The starting design is a 63-residue minibinder with three helices, modelled against a tetratricopeptide repeat protein from Azospirillum, or possibly one domain of it.

Target sequence: LKAAIGSPTPSPAGNPPVADGDRAAALDACIALAERNRLDPVVHYRLGLLEEELGVGDPIAAFKRALYLDSDFALADYHLALAYWRRGKLAPAQRHFRNARATVAAHDATELVAEGGGLTVAELRSMIDLWFSGEEP

Starting binder sequence: MNTLSERFLLFSMLDYAEFMERQGKPLPDFAEFLKKAIESDDFDFREVVREFLEYVKEAREKR

Backbone model:
């Protein structure tokens, strides 16, 4: 992600920037939605994603609120695990990878994952499993 | 244009590539493919998922 991922609007200084005005407006809208819809796990999950992308706020808290509201939200557990992993918090990362794995194991393989864009339970399970097999001797 | 969730699923595949690199098992061609897909901002999410999982399956079950 250190590459110029937003290459249509590249940073003049060469550093990866906080996203420009479009993403700042999206963040403001998502904050407002989360305040209006405090019991909707999806708005908190999306807020967590935007905060993580922009490097602001508290994405871990947002993902945790999504999981508090819906403990069956596998993608929230998955992205929470990744957020901990990126921050060097390996024990919480492993715990949340295990939670996501357990959640998808309880669902039929052909079900679609909430917020997965057409991703099946089987596909998410395979993606999660990678994080465990890479640690085997 | 891809949704934020689709973009973050691809970011998770890049995270996995970084995880493997830290273990001395880099996936450079695959990481480059993912970076190009993300840069396009209109990648075929379903195709990228299938290619990622097929790549991993072959690597784990190679004979």
């Amino acid at each position: 992600l250190k590459a110029a991922i937003g290459s249509p609007t590249p940073s003049p200084a060469g550093n990866p920037p906080v996203a420009d005005g479009d993403r700042a407006a999206a963040l403001d809208a998502c904050i407002a939605l989360a305040e209006r819809n405090r019991l909707d796990p999806v708005v908190h999950y999306r807020l967590g994603l935007l905060e993580e992308e922009l490097g602001v706020g508290d994405p871990i808290a947002a993902f945790k609120r999504a999981l508090y509201l819906d403990s069956d939200f596998a993608l929230a557990d998955y992205h929470l695990a990744l957020a901990y992993w990126r921050r060097g918090k390996l024990a919480p990362a492993q715990r949340h990878f295990r939670n996501a794995r357990a959640t998808v194991a309880a669902h039929d393989a052909t079900e679609l994952v909430a917020e997965g864009g057409g991703l099946t339970v089987a596909e998410l399970r395979s993606m999660i499993d990678l994080w465990f097999s890479g640690e085997e001797p | 244009m891809n949704t934020l969730s689709e973009r973050f699923l691809l970011f998770s595949m890049l995270d996995y590539a970084e995880f493997m690199e830290r273990q001395g098992k880099p996936l450079p061609d695959f990481a480059e493919f993912l970076k190009k897909a993300i840069e396009s901002d209109d990648f075929d999410f379903r195709e990228v998922v299938r290619e990622f999982l097929e790549y991993v399956k072959e690597a784990r079950e190679k004979r």

The binder's first helix lies along the target, running from target Leu49 and Leu50 past Tyr78 to Trp85 and Trp131. Its third helix covers the target's glycine-rich loop at Gly116 to Leu119 and the helix bearing Glu123 and Leu130, while its second makes little contact. All structures and binding effects described here come from computation, and none has been measured.

Each variant is built on and compared with the reference, the best design so far. Mutations are always in the binder, and target residues are identified as such.

## Variant 1: Phe19→Lys

Phe19 rests against target Trp85 and Trp131. Replacing it with lysine is predicted to stabilize the complex, and this variant becomes the reference. Lys19 keeps both tryptophan contacts and also reaches target Pro137. Its long carbon chain can lie along aromatic rings with the charged tip exposed, which may suit this edge of the interface.

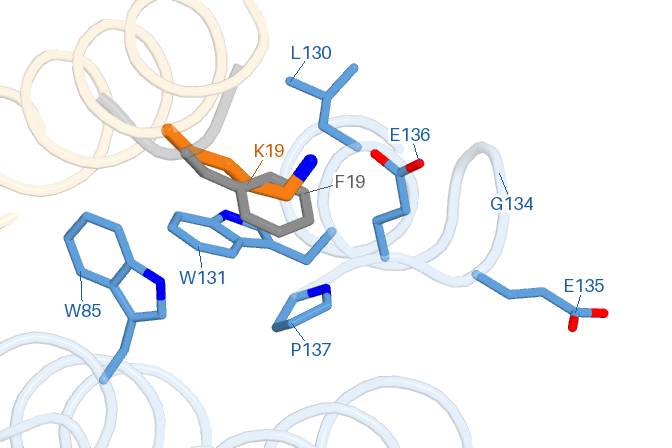
Phe19→Lys beside target Trp85, Trp131 and Pro137, with the old side chain gray, the new one orange and target residues blue. Dashes in these pictures mark polar contacts in a single prediction; the text counts only contacts that most of the models share.

## Variant 2: Glu6→Lys + Asp15→Ser + Tyr16→Met

Glu6 grazes target Gly117. Asp15 touches target Leu82, Trp85 and Trp131 and forms a salt bridge with Arg86, while Tyr16 lies against target Leu130 and Trp131. Predicted binding is much weaker. Lys6 meets the glycine and Met16 keeps the tyrosine's partners, but Ser15 loses target Leu82 and offers Arg86 only a hydrogen bond. The missing charge pair is a plausible cause, though the mutations cannot be separated.

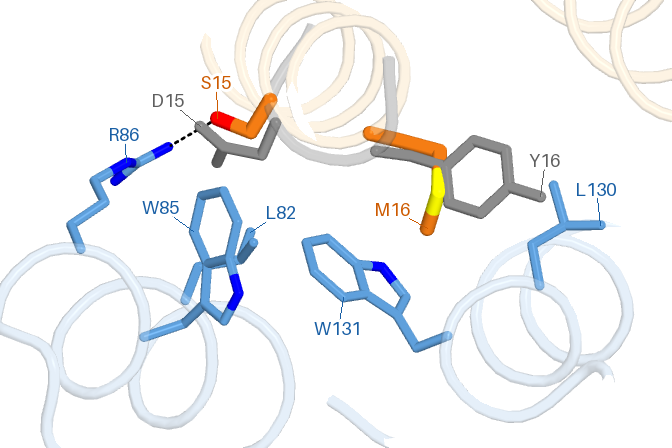
Asp15→Ser and Tyr16→Met with target Leu82, Trp85, Arg86, Leu130 and Trp131.

## Variant 3: Arg7→Thr + Phe52→Tyr + Leu53→Tyr

In the reference, Arg7 has no consistent partner, Phe52 contacts target Leu130, and Leu53 contacts target Glu123 and Ser126. The modelled interface deteriorates sharply. Thr7 brushes target Thr9, Tyr52 leaves the interface, and Tyr53 touches target Leu130 and hydrogen-bonds to the backbone of Ser126. The binder moves and loses contacts elsewhere, suggesting that the larger side chains may fit poorly together.

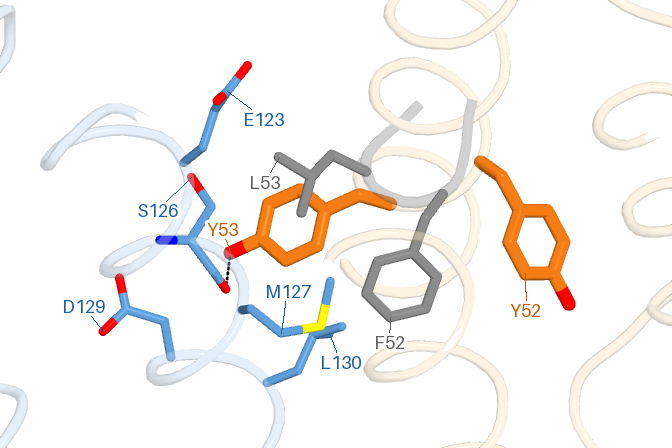
Phe52→Tyr and Leu53→Tyr near target Glu123, Ser126 and Leu130.

## Variant 4: Leu53→Val

Here Leu53, the neighbor of target Glu123 and Ser126, changes alone. The variant underperforms in silico. Val53 makes no lasting contact, although binder Phe52 picks up target Met127. Valine is probably too short to span the gap, and it is also less favorable in a helix.

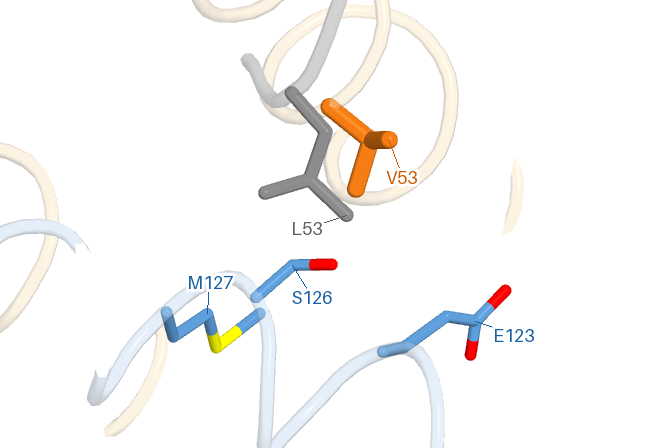
Leu53→Val opposite target Glu123, Ser126 and Met127.

## Variant 5: Phe8→Tyr

Phe8 sits against target Leu49, Glu52 and Glu53. Adding a hydroxyl is predicted to diminish binding. Tyr8 hydrogen-bonds to target Glu53 but loses Glu52, and the binder repositions. The site may have little room for a longer rigid side chain, so the new bond does not pay for the disturbance.

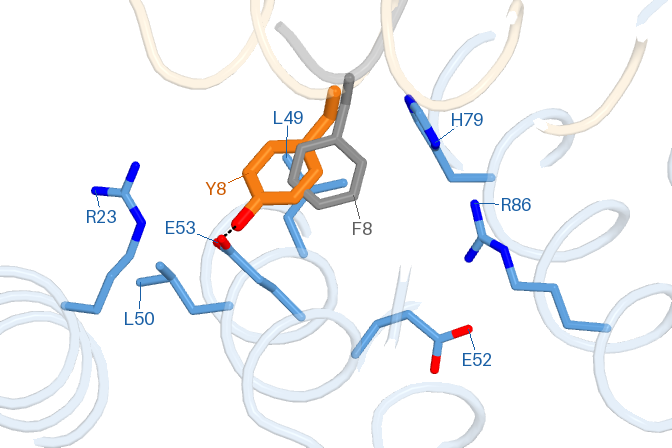
Phe8→Tyr among target Leu49, Glu52 and Glu53.

## Variant 6: Phe11→Leu

Phe11 only skims target Arg86. With leucine in its place, predicted binding is essentially unchanged, so the reference stays. Leu11 has no regular partner and the binder moves, suggesting that the ring contributes little.

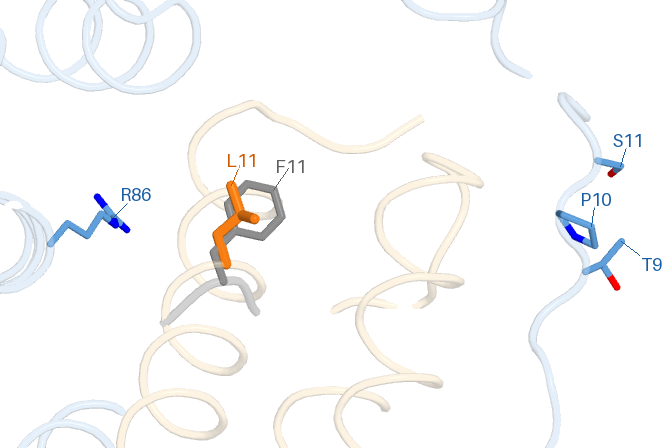
Phe11→Leu near target Ser11 and Arg86.

## Variant 7: Ser5→Lys

Ser5 hydrogen-bonds to target Tyr45 and the backbone of Glu115. The mutation is predicted to destabilize the complex. Lys5 touches target Glu115 and Gly117, but loses the hydrogen bonds and brings its positive charge near target Arg46. The binder is displaced, and its Leu9 loses target Tyr78. A small polar residue seems better suited to this spot.

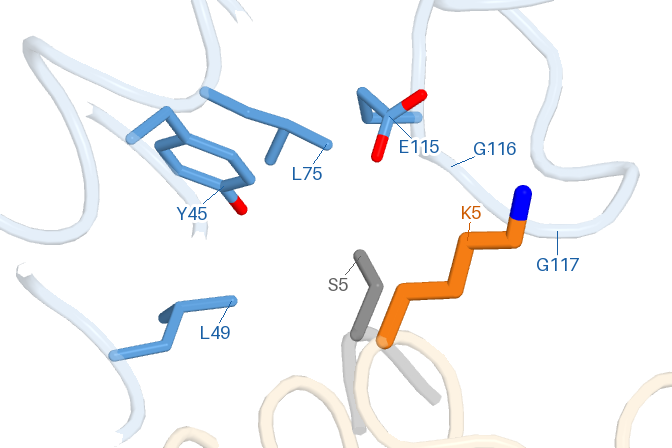
Ser5→Lys with target Tyr45, Glu115 and Gly117.

## Variant 8: Ile38→Lys

Ile38, on the second helix, has no consistent target contact in the reference. The variant performs about equally in silico and is not kept. The binder's placement changes, but Lys38 finds no partner either, which probably explains the indifference.

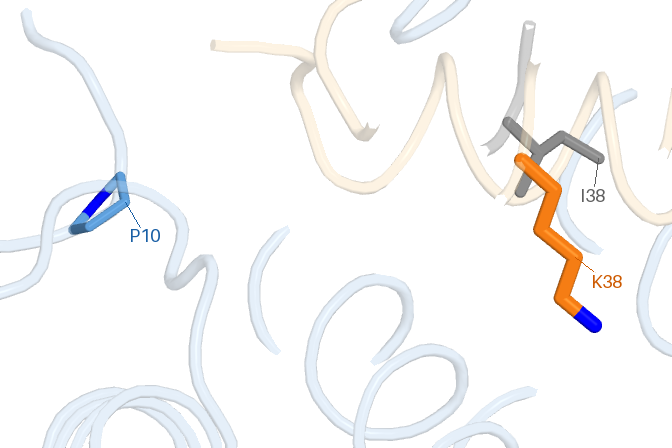
Ile38→Lys near target Pro10.

## Variant 9: Asp15→Glu + Pro28→Gln + Phe45→Leu

Asp15 pairs with target Arg86 amid Leu82, Trp85 and Trp131, Pro28 is away from the interface, and Phe45 covers target Gly117 and Leu119. The modelled interface holds about level, and the reference is retained. Glu15 keeps the salt bridge and the Trp85 contact, Gln28 touches nothing, and Leu45 grazes target Gly116. As the binder resettles, gains and losses elsewhere may cancel. Preserving charge and hydrophobic character could explain the tolerance.

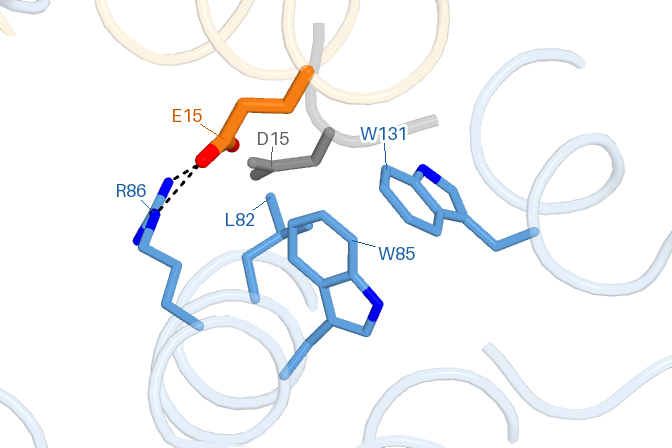
Asp15→Glu with target Leu82, Trp85, Arg86 and Trp131.

## Variant 10: Arg46→Tyr

Binder Arg46 lies against target Gly118 and forms a salt bridge with Glu123. Tyrosine here is predicted to destabilize the complex severely. Tyr46 hydrogen-bonds to the backbone of target Gly117 and Gly118, but the salt bridge is gone, and binder Leu9 and Phe45 lose their contacts with the loop's glycines. The lost charge and altered seating probably both matter.

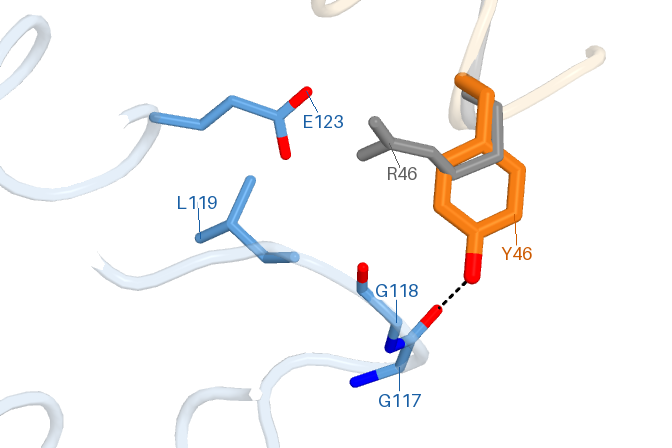
Arg46→Tyr beside target Gly117, Gly118 and Glu123.

## Variant 11: Leu4→Ile

Leu4 nestles against target Leu49 and Leu50. Its isomer is predicted to boost binding, giving a new reference with Ile4 and Lys19. Ile4 keeps the same partners, while binder Ser5 fits more closely against target Tyr45 and Glu115, and binder Leu9 gains target Leu75. The different branching may help this end of the helix settle.

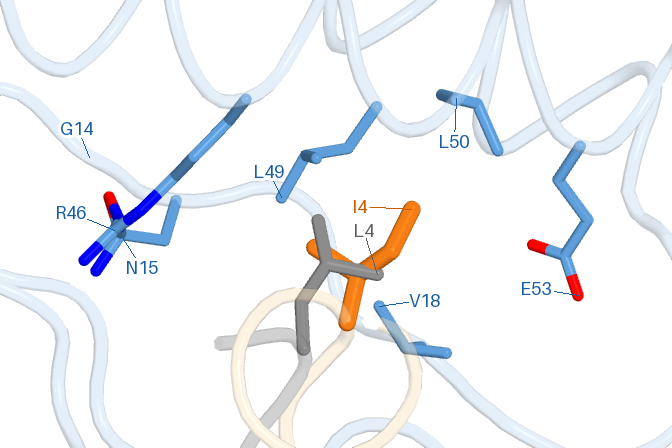
Leu4→Ile with target Leu49, Leu50 and Glu53.

## Variant 12: Ile4→Phe + Ser5→Ile + Ser12→Tyr

Ile4 contacts target Leu49 and Leu50, Ser5 hydrogen-bonds to target Tyr45 and Glu115, and Ser12 hydrogen-bonds to target Tyr78. This variant underperforms badly in silico. The binder cannot be placed reliably, so its new contacts are unknown. Enlarging all these side chains and replacing both serines may crowd a closely fitting face.

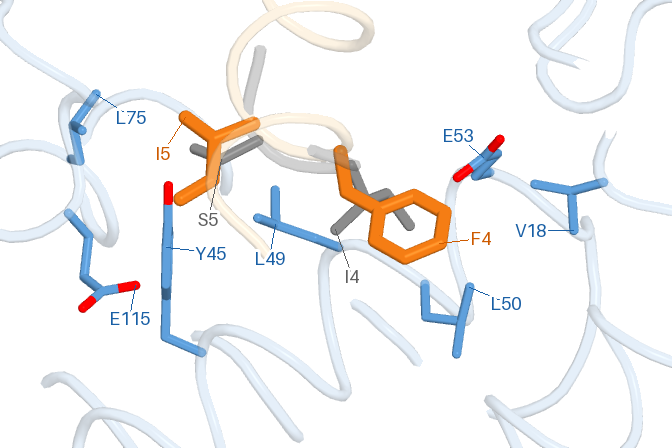
Ile4→Phe and Ser5→Ile with target Tyr45, Leu49, Leu50 and Glu115.

## Variant 13: Asp41→Pro

Asp41 lies in a binder loop without a regular target partner. Proline leaves predicted binding about where it was and is not carried forward. Pro41 also stays clear of the target, and the loop apparently accepts its rigidity.

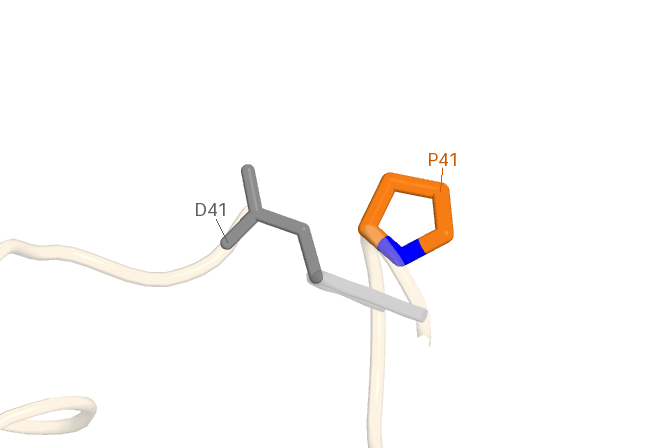
Asp41→Pro, with the old binder laid onto the new pose and no target residue close enough to draw.

## Variant 14: Ile4→Met + Arg46→Lys + Arg63→Lys

Ile4 touches target Leu49 and Leu50, binder Arg46 meets target Gly118 and Glu123, and Arg63 is free. Together, the changes give weaker predicted binding. Met4 keeps both leucines and adds target Arg46, Lys46 retains the salt bridge and hydrogen-bonds to the Gly118 backbone, and Lys63 remains free. However, binder Ser5 loses target Tyr45 and its close fit against Glu115. That may be the cost, but no single mutation can be blamed.

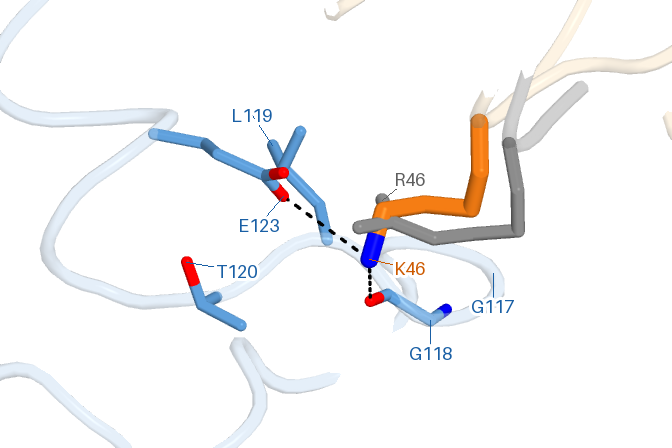
Arg46→Lys with target Gly118 and Glu123.

## Variant 15: Phe45→Asp

Phe45 lies over target Gly117. With aspartate there, the modelled interface deteriorates greatly. Asp45 makes no sustained contact, the binder moves, and its Phe8 and Leu9 lose target Glu52 and Leu75, respectively. Since leucine was tolerated in variant 9, the position probably needs a hydrophobic side chain more than a ring specifically.

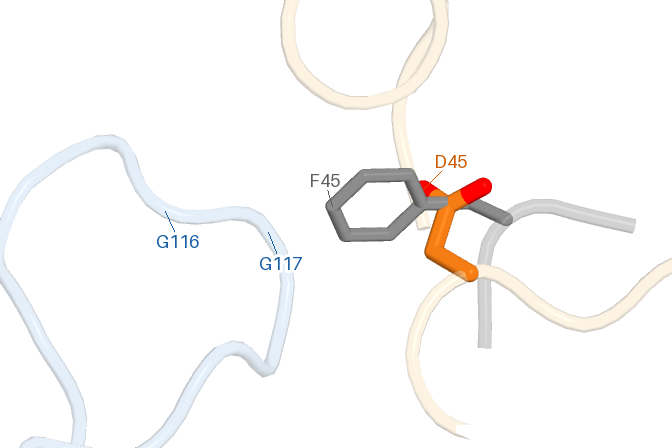
Phe45→Asp near target Gly116 and Gly117.

## Variant 16: Glu6→Gln + Phe8→Met + Phe11→Arg

Glu6 brushes target Gly117, Phe8 contacts target Leu49, Glu52, Glu53 and His79, and Phe11 skims target Glu53 and Arg86. The combination outperforms the reference in silico and replaces it, carrying Ile4 and Lys19 along.

Gln6 hydrogen-bonds to the backbone of target Gly117, and Met8 keeps the ring's partners except His79. The binder resettles, bringing its Ile4 against target Glu53 and its Phe45 against target Leu119, though some contacts of binder Ser5 and Leu9 lapse. Arg11 sits near the like-charged target Arg86, which offers no obvious benefit. The new hydrogen bond and methionine's flexibility may help, but neither is tested alone.

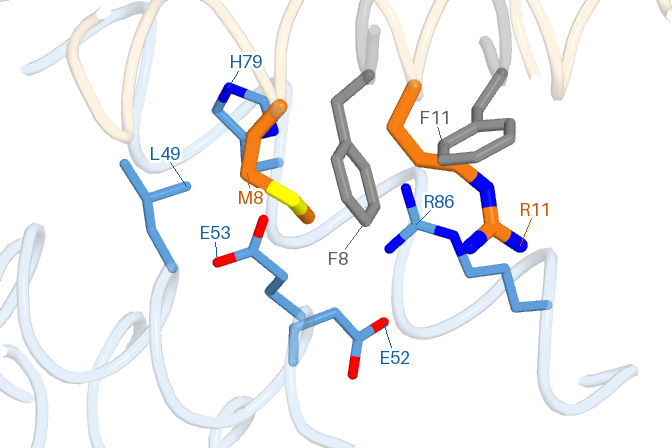
Phe8→Met and Phe11→Arg with target Leu49, Glu52, Glu53, His79 and Arg86.

## Variant 17: Ile4→Trp + Lys19→Val + Glu51→Val

Ile4 now contacts target Leu49, Leu50 and Glu53, Lys19 lies along target Trp85 and Trp131, and Glu51 touches target Ile5. These mutations are predicted to diminish binding substantially. Trp4 keeps its partners and hydrogen-bonds to the Leu49 backbone, Val19 still meets both tryptophans, and Val51 loses contact. The binder moves, and the salt bridge to target Glu53 passes from its Arg7 to Arg11. Bulk at position 4 could be responsible, though the contacts do not explain so large a drop.

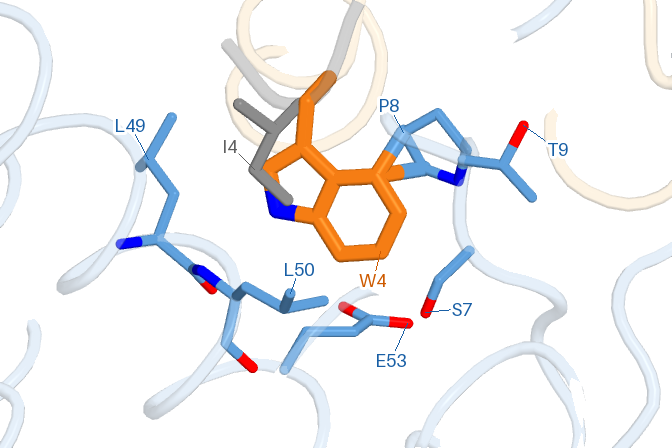
Ile4→Trp beside target Leu49, Leu50 and Glu53.

## Variant 18: Arg63→Gln

Arg63 ends the binder chain, clear of the target. Predicted binding hardly changes, and the reference stands. Gln63 is equally detached, and a new hydrogen bond from binder Arg60 to target Ser133 brings no evident advantage.

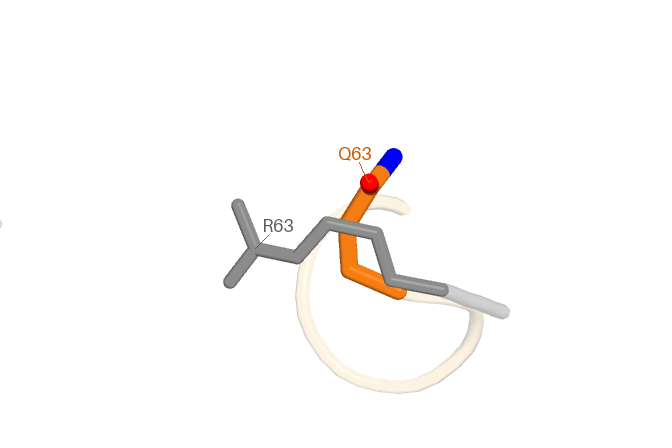
Arg63→Gln, with no target residue near enough to draw.

## Variant 19: Phe33→His + Ser40→His + Phe52→Leu

Phe33 touches target Ile5, Ser40 grazes target Pro17 and Val18, and Phe52 rests on target Leu130. The modelled interface deteriorates. None of the replacements holds a target contact, although binder Ser12 gains target Leu82 and binder Met13 gains target Leu130. Losing the phenylalanines may remove useful hydrophobic surface or loosen the binder's own core.

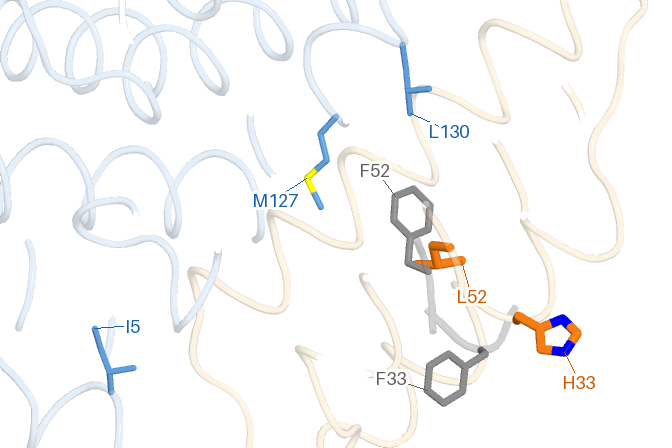
Phe33→His and Phe52→Leu with target Ile5, Met127 and Leu130.

## The resulting design

The best design is variant 16, which differs from the start by Leu4→Ile + Glu6→Gln + Phe8→Met + Phe11→Arg + Phe19→Lys. It far outperforms the start in silico, and its interface is predicted with confidence.

Final binder sequence: MNTISQRMLLRSMLDYAEKMERQGKPLPDFAEFLKKAIESDDFDFREVVREFLEYVKEAREKR

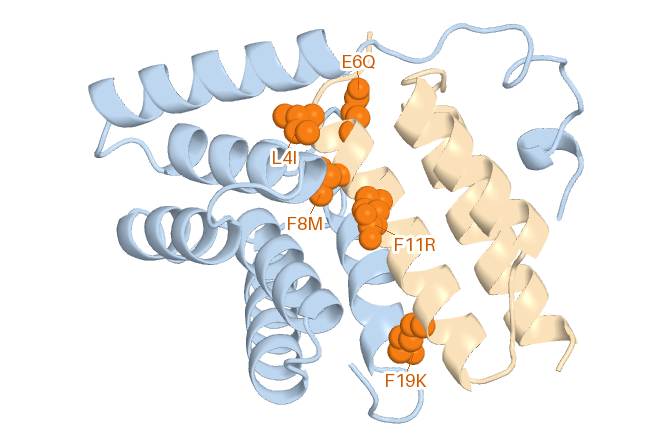
The final complex, with the target pale blue, the binder pale orange and side chains that differ from the start as orange spheres.

## What this target wants

On the first helix, the predictions favor isoleucine at position 4 against target Leu49 and Leu50, and a small hydrogen-bonding residue at 5 near target Glu115. They also favor an acid at 15 facing target Arg86 and lysine at 19 along target Trp85 and Trp131. Gln6, Met8 and Arg11 are supported only as a set. Binder Leu9, Ser12 and Tyr16 maintain contacts around target Tyr78 and Leu130, but are never tested individually.

On the third helix, the predictions favor a hydrophobic residue at 45 over the target's glycine-rich loop, arginine at 46 paired with target Glu123, and leucine at 53 reaching target Ser126. Phe52 against target Leu130 seems worth keeping, although it changes only in combinations. The substitutions tried at binder positions 38, 41 and 63 make little difference.

The models argue against lysine at 5, tyrosine at 8 or 46, aspartate at 45 and valine at 53, and less directly against aromatic bulk at 4 or losing the charge at 15. A new hydrogen bond is no guarantee of stronger predicted binding, especially when it comes at the expense of a salt bridge or the fit of neighboring residues.